# Designing a Minibinder for a Bacterial Four-Helix Bundle

The target is a bacterial four-helix bundle protein, possibly one domain of a longer chain. Its binding site is a mostly helical surface with an adjoining loop.

Target sequence: MRSHKDLVVWQKSIDMVSEIYRLTKSYPEDQKFGLVSQMQRASVSIPANIAEGYGRHATKEYSYFLRIALGSLAELDALITISRKLSYLPVEECSKLEAQLGTIGKMFYALHKRIH

Starting 69-residue minibinder: MSLFEKFTPEQRRELEETYRKFDEAYKKLMEMYSRKGSVSREELFAQAREVERLLRERDEAYRKAAASQ

A model of the two together, with the target as the first chain:
Amino acid sequence: MRSHKDLVVWQKSIDMVSEIYRLTKSYPEDQKFGLVSQMQRASVSIPANIAEGYGRHATKEYSYFLRIALGSLAELDALITISRKLSYLPVEECSKLEAQLGTIGKMFYALHKRIH
Amino acid sequence: MSLFEKFTPEQRRELEETYRKFDEAYKKLMEMYSRKGSVSREELFAQAREVERLLRERDEAYRKAAASQ
């Protein structure tokens, strides 16, 4: 159960990290240590916590890391919304990221539901 | 003047080093990911954890420098 599906969601999360890194390069320089840093951190936290949970035998430990990853997904969604309102991201890029978040989120809920 | 420009030269060097380390680890992760099937799952996951660790170090270094202002 915790092998192929975890890898697929991890791969999709890595794709999102790549997009966040690329898109935040064009943000204003004064956001380098603010919004850019926050978005990069939230995005990287998702696949990192999938990886932490992957090797765990105990369901409680696995569930703990999935919850952290899910919280980071929610944080990233909020930061994307902020980026759109500040006009740092075009609406088209925000829509693509939101679709990616939605896909990853559905996969997380499916994984979480299986272990509870 | 940006907050970064107010940091001492030593603070700026430390902060820039943490950014360099993160950027290098991130590029390594992306390179490993692009070589699907050539890199084990365990190696990919270990590198992803290292990238997160370095990002936390980068974020913390900034907070410490900013707090000293």

All structures and outcomes here are computed predictions, untested by experiment. Each trial makes one swap in the reference, the best design so far.

## Binder aromatic and aliphatic side chains

Problem: Suppose Y62F is introduced into helix 2 of the starting binder, which has no reliable docked position and thus no assignable contacts. What happens to binding?

Solution: Probably little changes, and the reference stays. Removing the hydroxyl leaves the binder's placement uncertain.

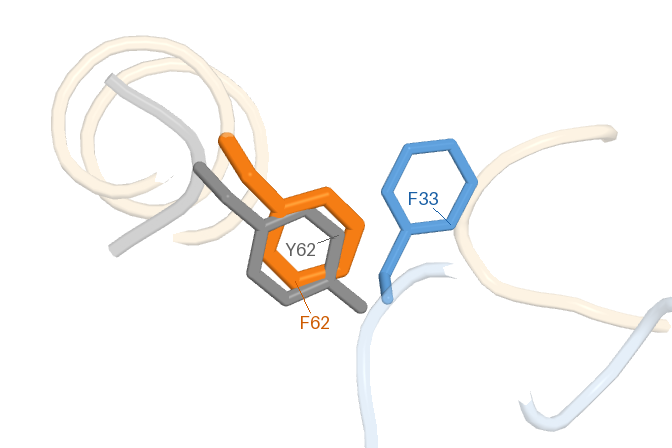
Y62F near target Phe33, with the old side chain gray, the new one orange and target residues blue. Throughout, dashed lines are the polar contacts of just the one model drawn; the description keeps to bonds found in a majority of the models.

Problem: Is L55F, at a helix 2 leucine whose partners are unknown, bad news for binding?

Solution: Yes, the prediction is worse. The binder still lacks a dependable pose, so contacts cannot explain why.

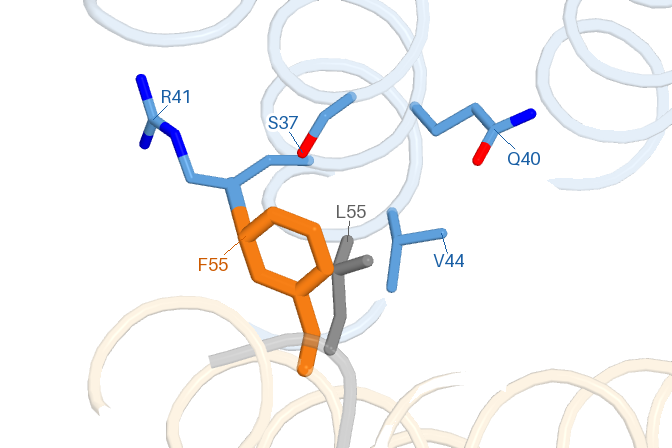
L55F beside target Ser37, Gln40, Arg41 and Val44.

Problem: What is the expected outcome of F22L, which removes a helix 1 ring with no established contacts?

Solution: Probably diminished binding. Docking remains unresolved, though the result suggests that the ring offers something leucine cannot.

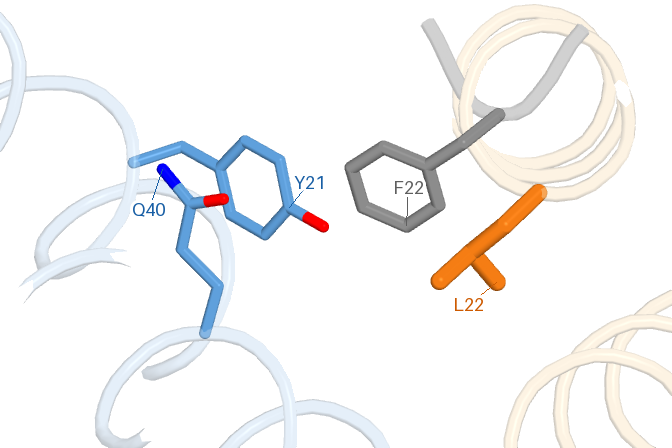
F22L with target Tyr21 and Gln40.

Problem: Should we worry about F45L, at a helix 2 phenylalanine whose partners are also undefined?

Solution: Yes, binding is predicted to worsen. Lost nonpolar surface may be responsible, but there is no trustworthy complex to inspect.

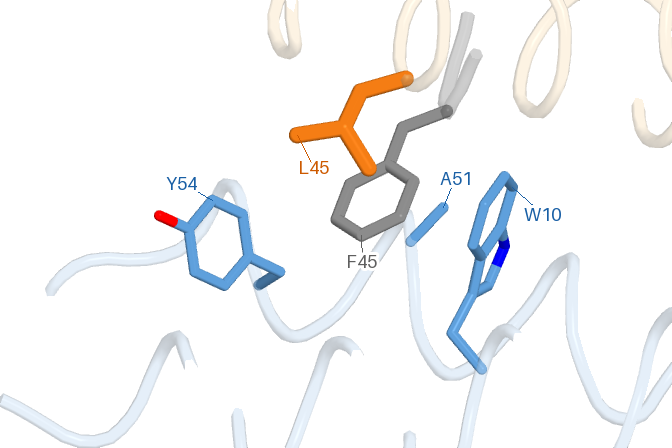
F45L near target Trp10, Ala51 and Tyr54.

Problem: Binder Tyr19, in helix 1, has no assignable contacts either. Will the Y19D variant bind worse?

Solution: No, it is predicted to bind far better, and it becomes the reference. The binder now adopts a defined pose, with its Asp19 forming a salt bridge to target Lys32. This charge pair plausibly helps align the two proteins.

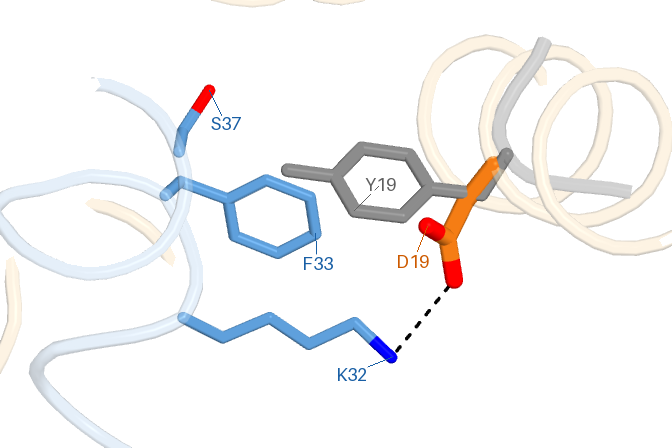
Y19D with target Lys32, Phe33 and Ser37.

## Around target Trp10, Gln11 and Tyr21

Problem: Binder Leu44, in helix 2, rests against target Trp10. After L44R, does the binder hold on more or less avidly?

Solution: Far less avidly, the prediction suggests. The defined pose disappears, probably because a charged side chain is poorly accommodated where leucine covers the indole ring.

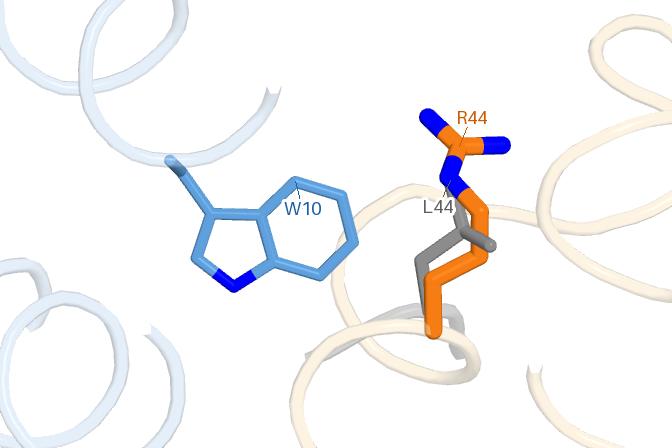
L44R beside target Trp10.

Problem: Binder Phe22 lies against target Tyr21 and Gln40 in the reference. Suppose F22R is introduced: what happens to binding?

Solution: It probably weakens greatly, and docking becomes unreliable. Since leucine also fares poorly here, the position seems to need a broad aromatic face.

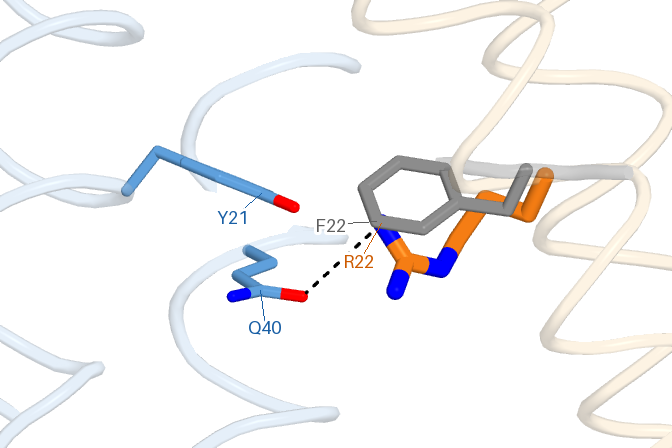
F22R with target Tyr21 and Gln40.

Problem: Binder Lys36, at the end of helix 1, makes no lasting target contact. Is K36R bad news?

Solution: No, it is good news for predicted binding, and the swap joins the reference. Arg36 only grazes target Gln11, which hardly explains the gain. Arginine may support the helix better while keeping the positive charge.

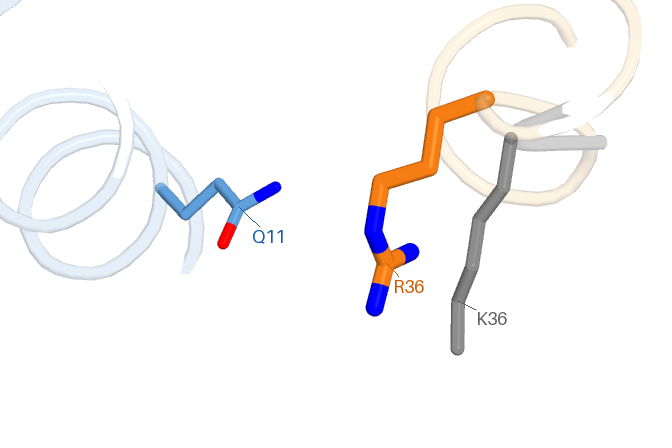
K36R near target Gln11.

Problem: What is the expected outcome of R36P, replacing the arginine that brushes target Gln11?

Solution: Probably greatly diminished binding. Pro36 has no persistent target partner. So faint a lost contact seems an insufficient cause; proline, with its constrained backbone and missing amide hydrogen, more likely distorts the helix end.

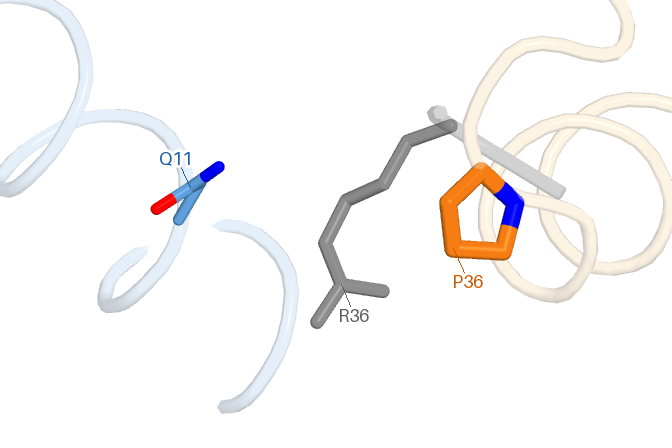
R36P near target Gln11.

## Charged binder positions along the helices

Problem: Binder Glu52, in helix 2, touches target Val44, Ser45 and Ala48 and hydrogen-bonds to that serine. Should we worry that E52L might wreck binding?

Solution: No, it is expected to enhance binding, and the reference adopts it. Leu52 sits against target Ser45 and Ala48, without the hydrogen bond or the Val44 contact. This largely nonpolar patch probably suits leucine because burying glutamate's charge costs more than one hydrogen bond repays.

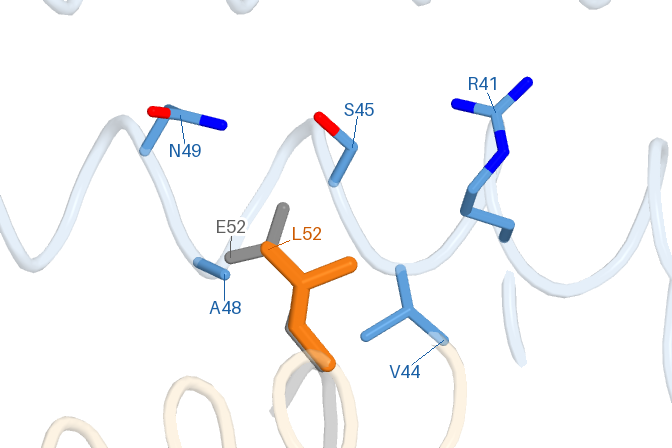
E52L with target Arg41, Val44, Ser45, Ala48 and Asn49.

Problem: Binder Asp23, in helix 1, hydrogen-bonds to target Tyr21. Will the D23Q variant bind worse?

Solution: No, about equally by prediction, so the reference stands. Gln23 keeps the bond, suggesting that the charge is dispensable. Elsewhere, binder Leu52 gains contact with target Val44, while binder Met30 loses target Ile14.

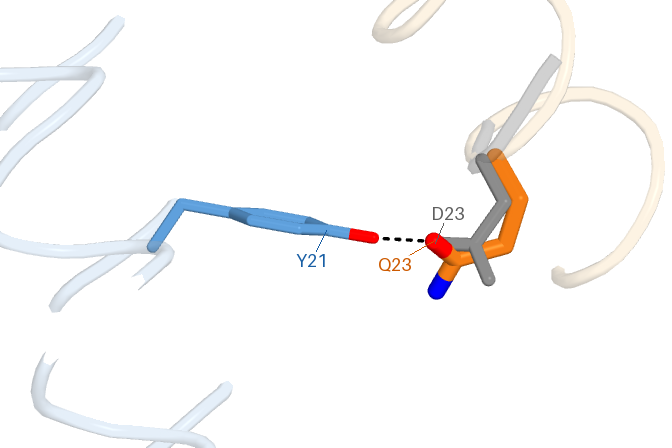
D23Q beside target Tyr21.

Problem: Binder Arg56, in helix 2, has no consistent target partner. After R56N, is binding more or less avid?

Solution: Apparently neither; modelled binding looks unchanged, and the swap is not kept. Asn56 skims target Arg41 and binder Leu52 reaches target Val44, but these additions seem too minor to matter.

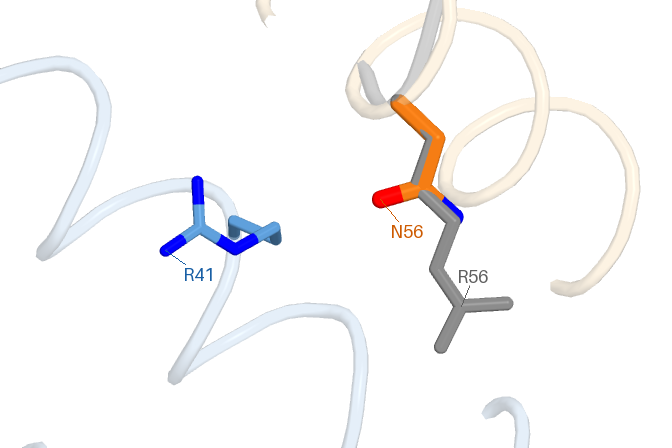
R56N near target Arg41.

## Helix 2, between target Phe33 and Tyr54

Problem: Binder Arg58 leans on Phe33 in the target's loop and hydrogen-bonds to target Ser37 and Gln40. Suppose R58G is introduced: what happens to binding?

Solution: It probably weakens sharply, and no dependable pose remains. Glycine has no side chain to make those contacts, and its flexibility may also loosen helix 2.

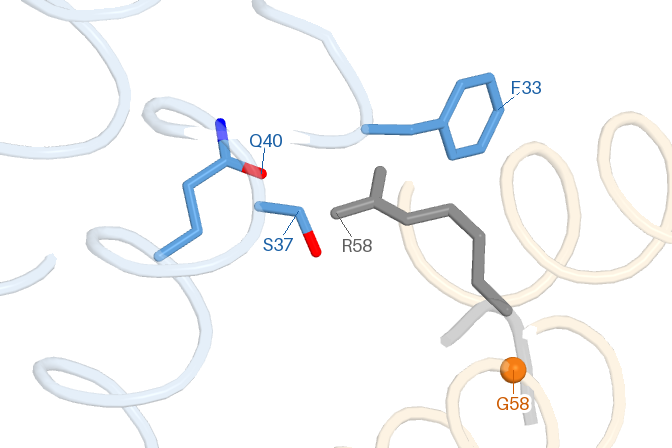
R58G with target Phe33, Ser37 and Gln40.

Problem: Binder Phe45 nestles among target Leu7, Trp10, Ala51 and Tyr54. Is F45M bad news?

Solution: Yes, predicted binding is far worse. Met45 keeps the other partners but loses target Leu7, and binder Met30 loses target Ile14. Together with the leucine trial, this suggests that the pocket favors a rigid ring over an aliphatic chain.

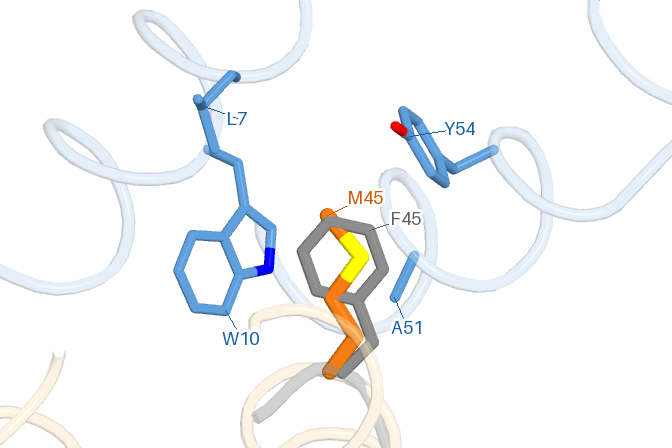
F45M among target Leu7, Trp10, Ala51 and Tyr54.

Problem: In the current reference, binder Tyr62 contacts target Phe33. What is the expected outcome of Y62F in this setting?

Solution: Probably unchanged binding, so tyrosine stays. Phe62 meets the same target ring, and binder Leu52 picks up target Val44. As in the starting design, the hydroxyl appears unimportant.

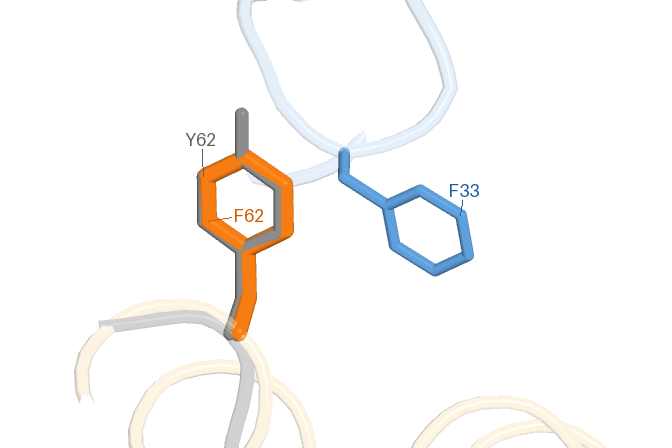
Y62F beside target Phe33.

Problem: Binder Val51 touches target Val44. Will the V51L variant bind worse?

Solution: No, it is predicted to bind about equally, and the reference is retained. Leu51 still covers target Val44, while binder Tyr26 gains contact with target Ser18. Either branched nonpolar side chain seems adequate.

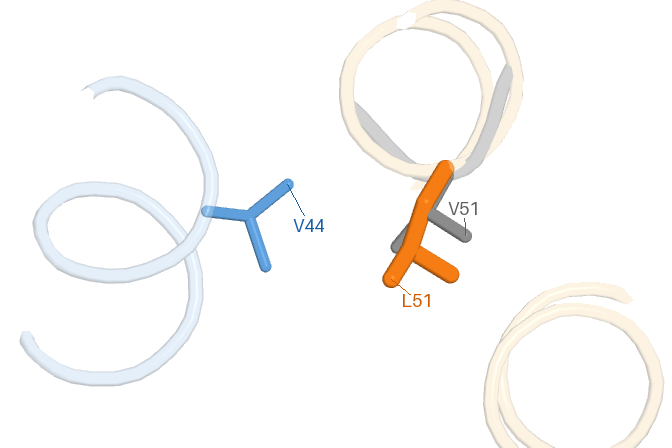
V51L beside target Val44.

## The whole interface

The best design carries Y19D/K36R/E52L and is predicted to bind far better than the start, with a confidently modelled interface.

Final sequence: MSLFEKFTPEQRRELEETDRKFDEAYKKLMEMYSRRGSVSREELFAQAREVLRLLRERDEAYRKAAASQ

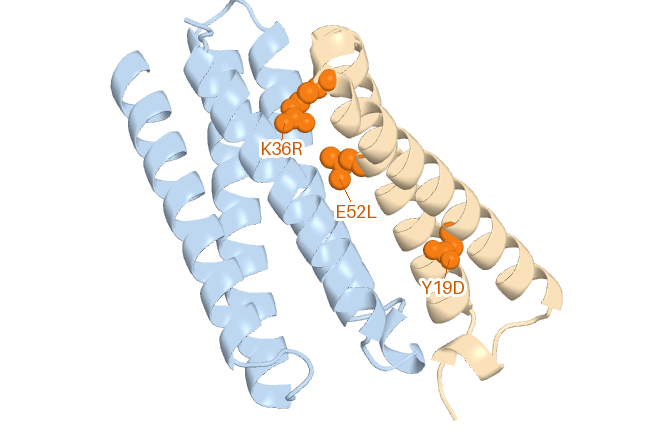
The final complex, with the target pale blue, the binder pale orange and the Y19D/K36R/E52L side chains as orange spheres.

The predictions favor a nonpolar core on the binder: Phe45 in the pocket by target Trp10 and Tyr54, Leu44 against target Trp10, and Phe22 against target Tyr21 and Gln40. Leucine is preferred to glutamate at binder position 52, over target Ser45 and Ala48. It also beats phenylalanine at position 55, though that comparison comes only from the starting design.

Around this core, they favor binder Asp19 paired with target Lys32, and binder Arg58 engaging target Phe33, Ser37 and Gln40. Arginine is the best residue tried at position 36, for reasons the contacts leave unclear. Binder Tyr33, Arg41, Arg49 and Asp59 add modelled polar contacts that no trial probes.

Binder positions 23, 51, 56 and 62 tolerate the swaps tried, without predicted gain. The predictions argue against replacing the rings at 22 and 45, putting arginine into the core at 22 or 44, and placing proline at 36 or glycine at 58.